# Minibinder variants against a bacterial methyltransferase type 11

The target is a methyltransferase type 11 from Bacteria.

Target sequence: MGAPDKNSDFDEAYRSGIGHLMWTDVRVPAELKTLIQETSPENALELGCGIGLFSDYFARQGVRMTSVDFSAVAIQKARDRVRENYPSPDFHVGDVTHLDGIAGPFDVSFDVGCFHCLDLPGQLKYASEVSRLLKPGGTHLIWAMDNSPRDMEMSPAVIAKVFGQHFELVSAEKKRRRFVRSHWYRLLKNHI

Starting binder sequence: EKPLTDEEARKKFIELMAKIMAKDDDSPEMQELMKEMMKFLRRVSKQGNYIYAKLFIAYLFSQ

Here is the predicted structure of the unmutated complex.
């Protein structure tokens, strides 16, 4: 028997009593629901989609989804989910700092916990890719922890600096999720 | 730091999550547990594995 099957290890985490409790009660953030309501997008891009729970929510609302995650295991799980009465999002294994295989324009894009995993060079490349893919005047929405997994402080100033060439930071809403402090950053791609 | 095998990563995540779920959000141990979780997520993310980061985020959005 060689190395463990990655699907098997992932499934085991999901099937554990702890994992089962975590995913059976996942709720779509109100901020994503508001994004749909306010922009009525025809299509959208999710960066760092994981197993596609939020992408599936958008697809159920009639949005044509393109969804990217670095993990082939997560994407396989997302593709394999049985879907009733809505088309599957178009799932891609990819690096959010290099999205050569993805074509825009998208009406909106969003990120829940992906951007905050990037170092500064990655953040700049990410911002460039989102700018290329998002329509002028489109909205990019980010949820990020204030103390990122990169052990860097994430703040409205950091976001404004990274995105400032092509975006306006139009809001930064503080949110606490359990013990974790975070913000939702709403970015508007310049019309020009 | 050495790369974690898939089995080591799974075991470490489950162990950390069990500890986090057993504590009140404001307990004094939670800060250290969160530092440990972030260090773990950083290691596996550097290996190209973002599944555990997404699973942890799913926990944060549960109520």
């Amino acid at each position: 028997m060689g190395a463990p099957d990655k699907n098997s290890d992932f499934d085991e985490a999901y099937r554990s009593g702890i994992g089962h409790l975590m995913w059976t009660d996942v709720r779509v953030p109100a901020e994503l629901k508001t994004l749909i309501q306010e922009t009525s997008p025809e299509n959208a891009l999710e960066l760092g989609c994981g197993i596609g729970l939020f992408s599936d929510y958008f697809a159920r609302q009639g949005v044509r989804m393109t969804s990217v995650d670095f993990s082939a295991v997560a994407i396989q799980k997302a593709r394999d989910r049985v879907r009733e009465n809505y088309p599957s999002p178009d799932f891609h294994v990819g690096d959010v700092t290099h999205l050569d295989g993805i074509a825009g324009p998208f009406d909106v894009s969003f990120d829940v916990g992906c951007f905050h995993c990037l170092d500064l060079p990655g953040q700049l490349k990410y911002a460039s890719e989102v700018s290329r893919l998002l329509k002028p005047g489109g909205t990019h929405l980010i949820w990020a922890m204030d103390n990122s997994p990169r052990d860097m402080e994430m703040s409205p100033a950091v976001i404004a600096k990274v995105f400032g060439q092509h975006f306006e930071l139009v809001s930064a809403e503080k949110k606490r999720r359990r013990f974790v402090r975070s913000h939702w950053y709403r970015l508007l791609k310049n019309h020009i | 730091e050495k790369p974690l095998t898939d089995e080591e990563a799974r075991k470490k995540f489950i162990e950390l999550m069990a500890k986090i779920m057993a504590k009140d959000d404001d307990s004094p141990e939670m800060q250290e547990l969160m530092k440990e979780m972030m260090k773990f997520l950083r290691r596996v993310s550097k290996q190209g594995n973002y599944i555990y980061a997404k699973l942890f985020i799913a926990y944060l959005f549960s109520q």

All structures and binding effects described here are predictions, not measurements.

## E7R

For binding to the target, E7R is predicted to be inconsequential. Neither glutamate nor arginine at this site in the binder's first helix makes a lasting target contact. The starting sequence remains the template, meaning the best design so far.

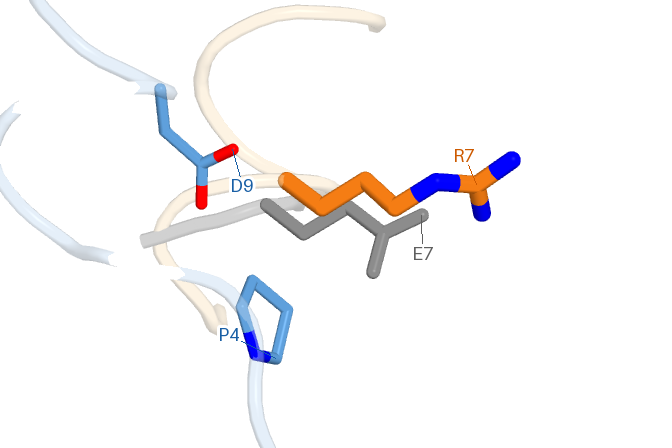
E7R, with the old side chain in gray, the new one in orange, and target Pro4 and Asp9 in blue. Only one of the repeated predictions is pictured each time, with dashes for its possible hydrogen bonds; the text goes by what most predictions agree on, which may be fewer bonds.

## M34L

Binding is next computed for M34L, which helps greatly. In helix 2, Met34 rests against target Phe179, whereas leucine reaches Val180 as well. Elsewhere, binder Met17, Arg42 and Leu60 pick up target Ile18, Pro149 and Phe179, respectively. The branched, less flexible leucine probably fits this hydrophobic loop more snugly, and it enters the template.

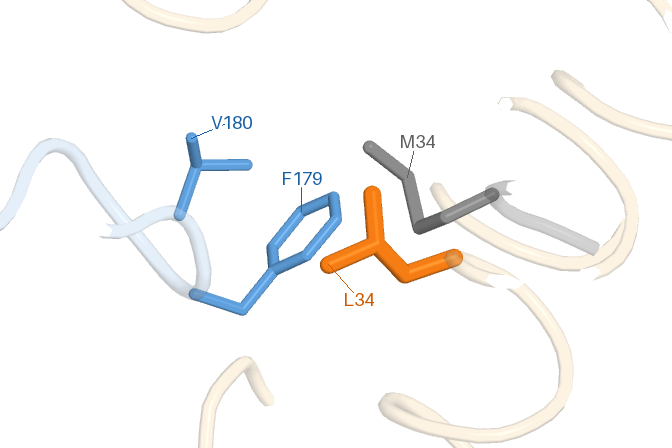
M34L beside target Phe179 and Val180.

## D6N

Modeled here is D6N, which appears to leave binding unaffected. Asp6 in helix 1 lies near the like charge of target Asp9, and asparagine turns that encounter into a hydrogen bond. The swap looks favorable, but water may compete for such a bond. The template keeps Asp6.

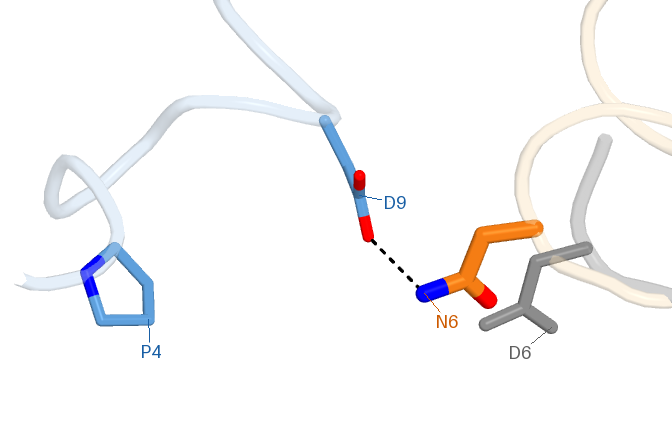
D6N with target Pro4 and Asp9.

## I57T

With I57T in place, the target is predicted to be engaged better than by the template. Ile57 in helix 3 touches target Gly113 and Trp143; threonine keeps Trp143 but drops Gly113, and binder Met17 loses target Ile18. These losses do not explain the gain, though a smaller, more polar residue may be easier to accommodate. Thr57 is carried forward.

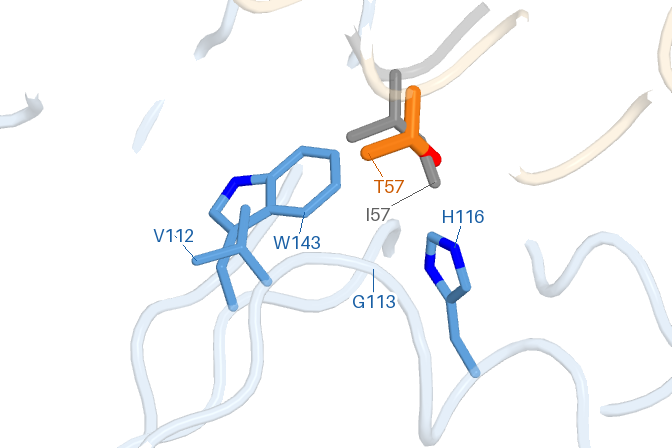
I57T among target Val112, Gly113, His116 and Trp143.

## Y59W

Once Y59W is in the sequence, affinity is expected to be lower. At this helix 3 site, tryptophan preserves tyrosine's contacts with target Met22 and Arg178, including the backbone hydrogen bond, but loses Phe179. Binder Gln31 and Leu60 also let go of Phe179, suggesting that the larger ring disturbs the fit against that loop. Tyr59 stays.

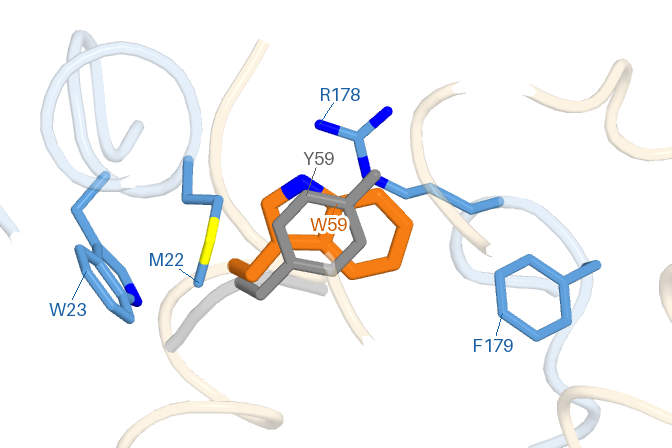
Y59W with target Met22, Trp23, Arg178 and Phe179.

## R10W

The R10W variant is predicted to keep the template's affinity. Arg10 in helix 1 forms a salt bridge with target Asp9; tryptophan instead hydrogen-bonds to Glu12 and leans on Ala13. Binder Met21 gains target Leu21, while binder Ala58 loses target Trp23. The exchanges seem to cancel, and the mutation is set aside.

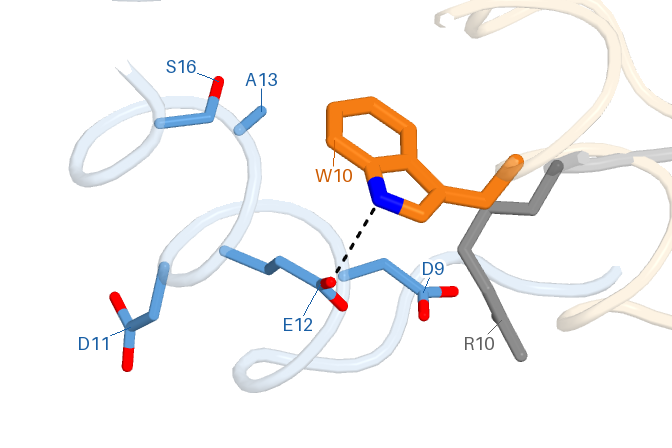
R10W near target Asp9, Glu12 and Ala13.

## D25F

For modeled binding, D25F is harmful. Binder Asp25, in the loop after helix 1, lies against target Arg178 and Phe179 and pairs with the arginine's charge. Phenylalanine merely grazes Phe179. Binder Asp24 takes over the salt bridge, but Gln31, Phe56 and Leu60 all lose target Phe179, which may account for the cost. Asp25 is retained.

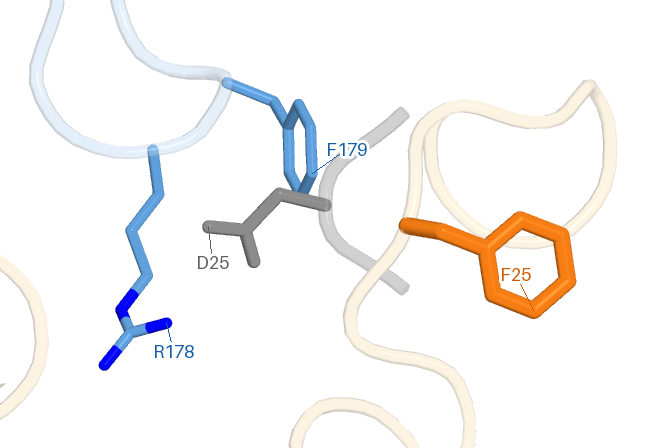
D25F beside target Arg178 and Phe179.

## L34V/F61Q

Binding is computed for L34V/F61Q, which hurts it severely. Phe61 in helix 3 nestles among target Pro29, Phe54, Val112, Trp143, Arg177 and Trp184, with a backbone hydrogen bond to Arg27. Glutamine retains only Val112 and Trp143. Meanwhile, valine at binder position 34 trades target Phe179 and Val180 for Arg178. Taking the ring out of a largely hydrophobic pocket is a plausible cause, but neither mutation is tested alone. Both are dropped.

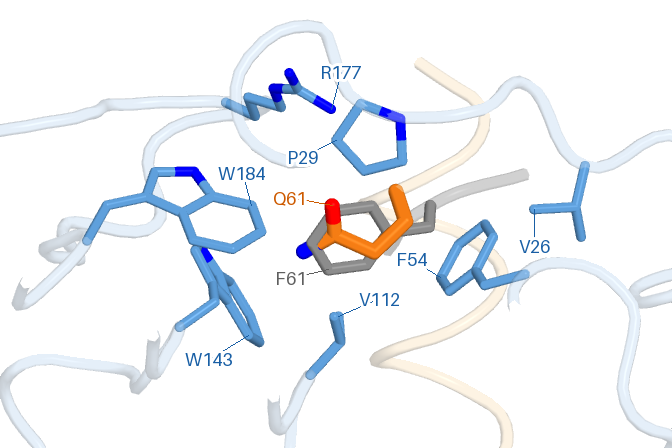
F61Q among target Pro29, Phe54, Val112, Trp143, Arg177 and Trp184.

## F13Y/Y59S

This design models F13Y/Y59S, and it appears to impair binding greatly. Position 13 in helix 1 has no persistent target contact in this comparison. Ser59 only brushes target Arg178, giving up tyrosine's contacts with Met22 and Phe179, and binder Gln31 and Ser62 lose hydrogen bonds to the Arg178–Phe179 loop. That points toward Y59S, although F13Y could contribute. The template is unchanged.

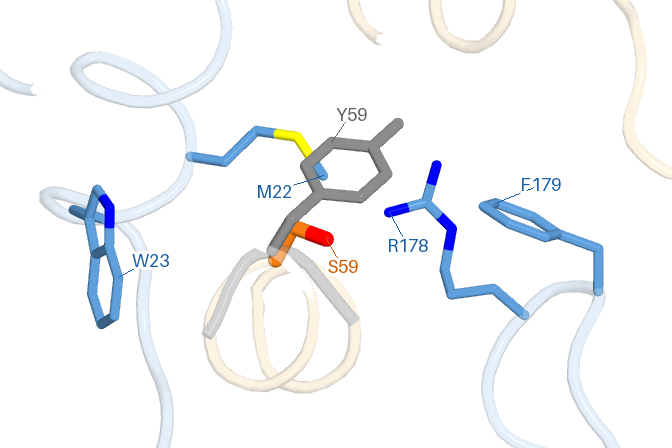
Y59S with target Met22, Trp23, Arg178 and Phe179.

## L60Y

With L60Y in place, the modeled binder engages the target about as well as the template does. In helix 3, tyrosine keeps leucine's contacts with target Trp143 and Val180, and exchanges Arg178 and Phe179 for hydrogen bonds to Arg177 and Ser182. Binder Asp25 loses its salt bridge, while neighboring Asp26 forms one with target Arg176. Gains apparently offset losses, and Leu60 stays.

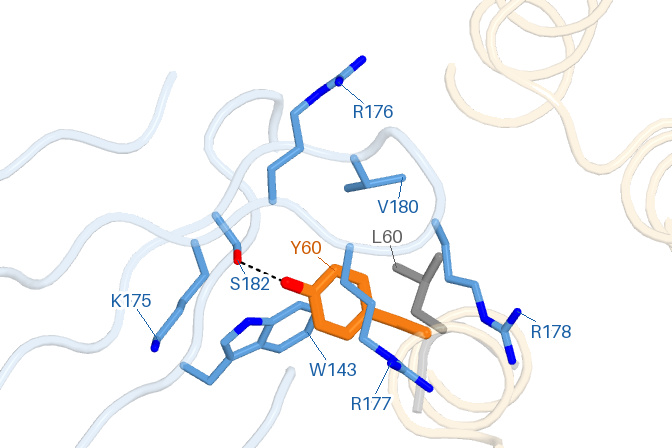
L60Y with target Trp143, Arg177, Val180 and Ser182.

## I20M/S45L

Once I20M/S45L is in the sequence, predicted affinity is higher. Met20 in helix 1 touches target Phe179, as isoleucine does. In helix 2, Ser45 hardly reaches target Pro149 and Arg150, whereas leucine settles against both and Cys117, with a backbone hydrogen bond to Arg150. Binder Tyr50 gains target Phe70, and binder Ala53 loses Pro149. The added nonpolar surface at 45 is a likely explanation, though its effect is not isolated. Both mutations join the template.

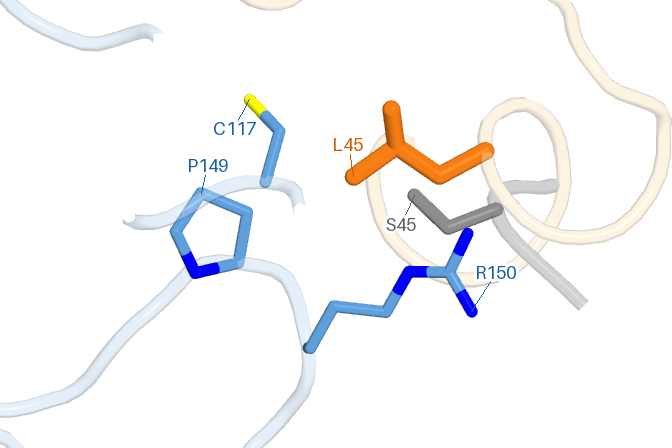
S45L beside target Cys117, Pro149 and Arg150.

## I51L/Q63N

The I51L/Q63N variant is expected to match the template's affinity. Either isomer at position 51 in helix 3 meets target Phe10. At the binder's C-terminus, Asn63 keeps the backbone hydrogen bond to target Asp25 and adds bonds to Arg27 and Arg178, which may be worth little at a chain end. Neither mutation is kept.

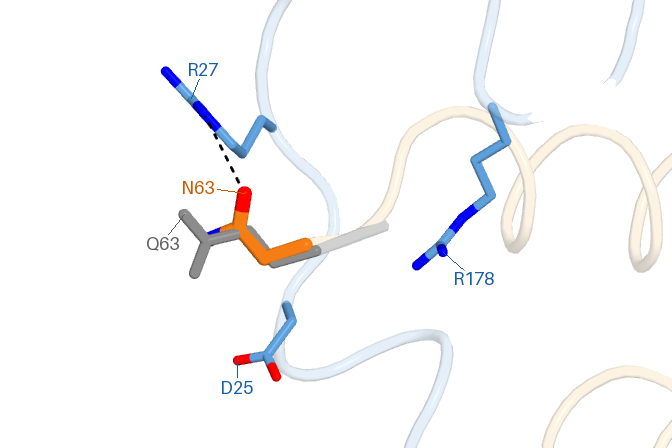
Q63N with target Asp25, Arg27 and Arg178.

## D25Q

For binding to the target, D25Q is predicted to be detrimental. Glutamine in the binder's loop still touches target Arg178, but cannot form aspartate's salt bridge and no longer meets Phe179. Binder Gln31 and Leu60 lose Phe179 too, as with D25F, so the aspartate may help hold this region in register. It stays in the template.

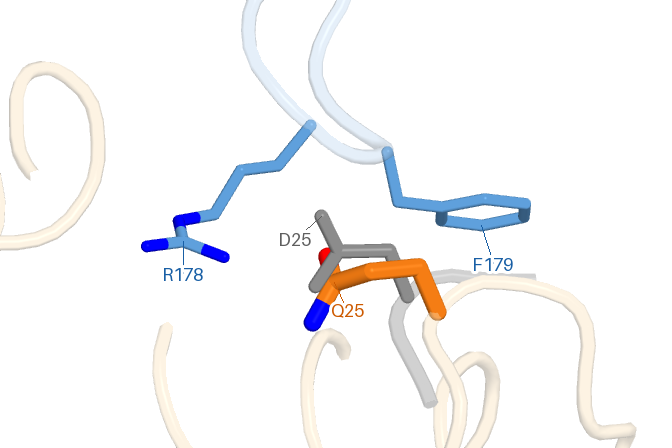
D25Q beside target Arg178 and Phe179.

## A18K/Q63S

Binding is computed for A18K/Q63S, which neither helps nor hurts. Lys18 in helix 1 makes fuller contact with target Ile18 than alanine does. Ser63 preserves the backbone bond to target Asp25 and hydrogen-bonds to Arg27. These additions are perhaps too peripheral to matter, and the template stands.

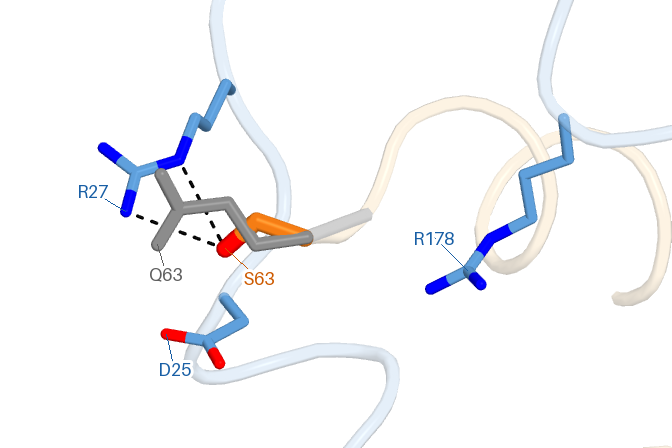
Q63S, from the paired design, with target Asp25, Arg27 and Arg178.

## Q63S

Modeled alone, Q63S appears to leave binding unaffected. The terminal serine loses glutamine's contact with target Arg27 but keeps the main-chain bond to target Asp25. That bond needs no particular side chain, which may explain the tolerance here. Gln63 remains.

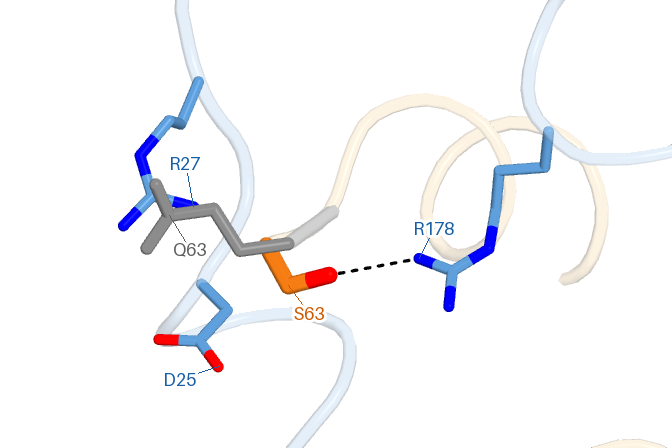
Q63S alone, with target Asp25, Arg27 and Arg178.

## I14E

With I14E in place, predicted engagement of the target is on a par with the template's. Ile14 in helix 1 only skims target Ile18, and glutamate skims Ser16 and Ile18. There is presumably little hydrophobic contact to lose. The mutation is not adopted.

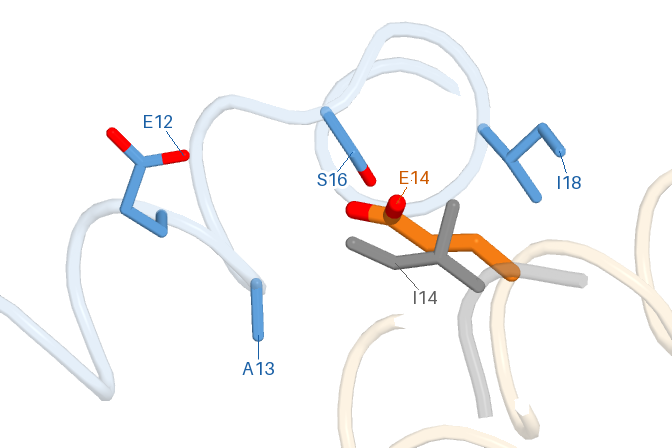
I14E near target Glu12, Ala13, Ser16 and Ile18.

## L60F

Once L60F is in the sequence, affinity is expected to fall. Phenylalanine keeps leucine's target partners and adds Arg177, but binder Gln31 and Phe56 lose target Phe179, and binder Phe13 loses target Met22. The ring may displace its neighbors without the compensating polar bonds seen with tyrosine. Leu60 is retained.

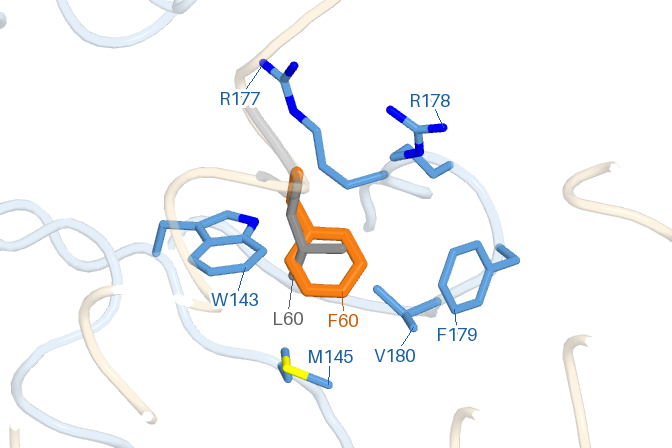
L60F among target Trp143, Arg177, Arg178, Phe179 and Val180.

## The final design

The best design overall carries I20M/M34L/S45L/I57T and is predicted to bind far better than the start.

Final sequence: EKPLTDEEARKKFIELMAKMMAKDDDSPEMQELLKEMMKFLRRVLKQGNYIYAKLFTAYLFSQ

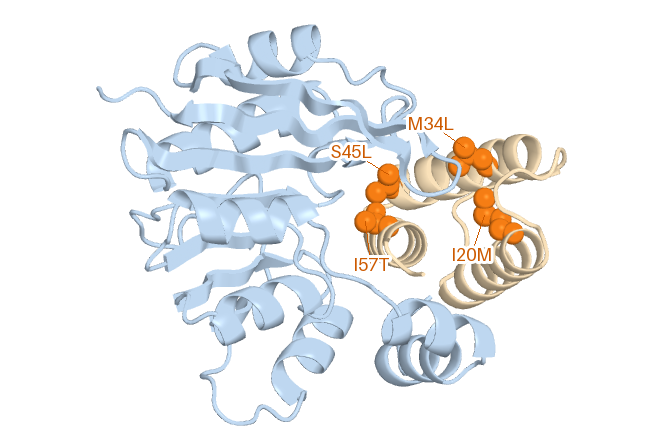
The final complex, with the target in pale blue, the binder in pale orange, and the side chains changed by I20M/M34L/S45L/I57T as orange spheres.

## What this target wants from a binder

The predictions favor a hydrophobic grip on the target's Arg178–Val180 segment, using binder Leu34, Tyr59 and Leu60. Polar support comes from binder Asp25, paired with target Arg178, and binder Gln31, hydrogen-bonded to the backbone of target Phe179. That hydrogen bond disappears in most designs with weaker predicted binding.

Along helix 3, the favored binder puts Phe61 in the pocket lined by target Val112, Trp143 and Trp184, with threonine preferred over isoleucine at 57. Leucine at binder position 45, against target Cys117 and Pro149, is favored in combination with Met20.

The models argue against replacing binder Asp25 with a neutral residue, enlarging Tyr59 to tryptophan, or putting phenylalanine at 60. They argue most strongly against the paired mutations that replace the ring at 59 or 61 with a polar side chain. The substitutions tried at binder positions 6, 7, 10, 14, 18, 51 and 63 make little predicted difference, even when they add hydrogen bonds.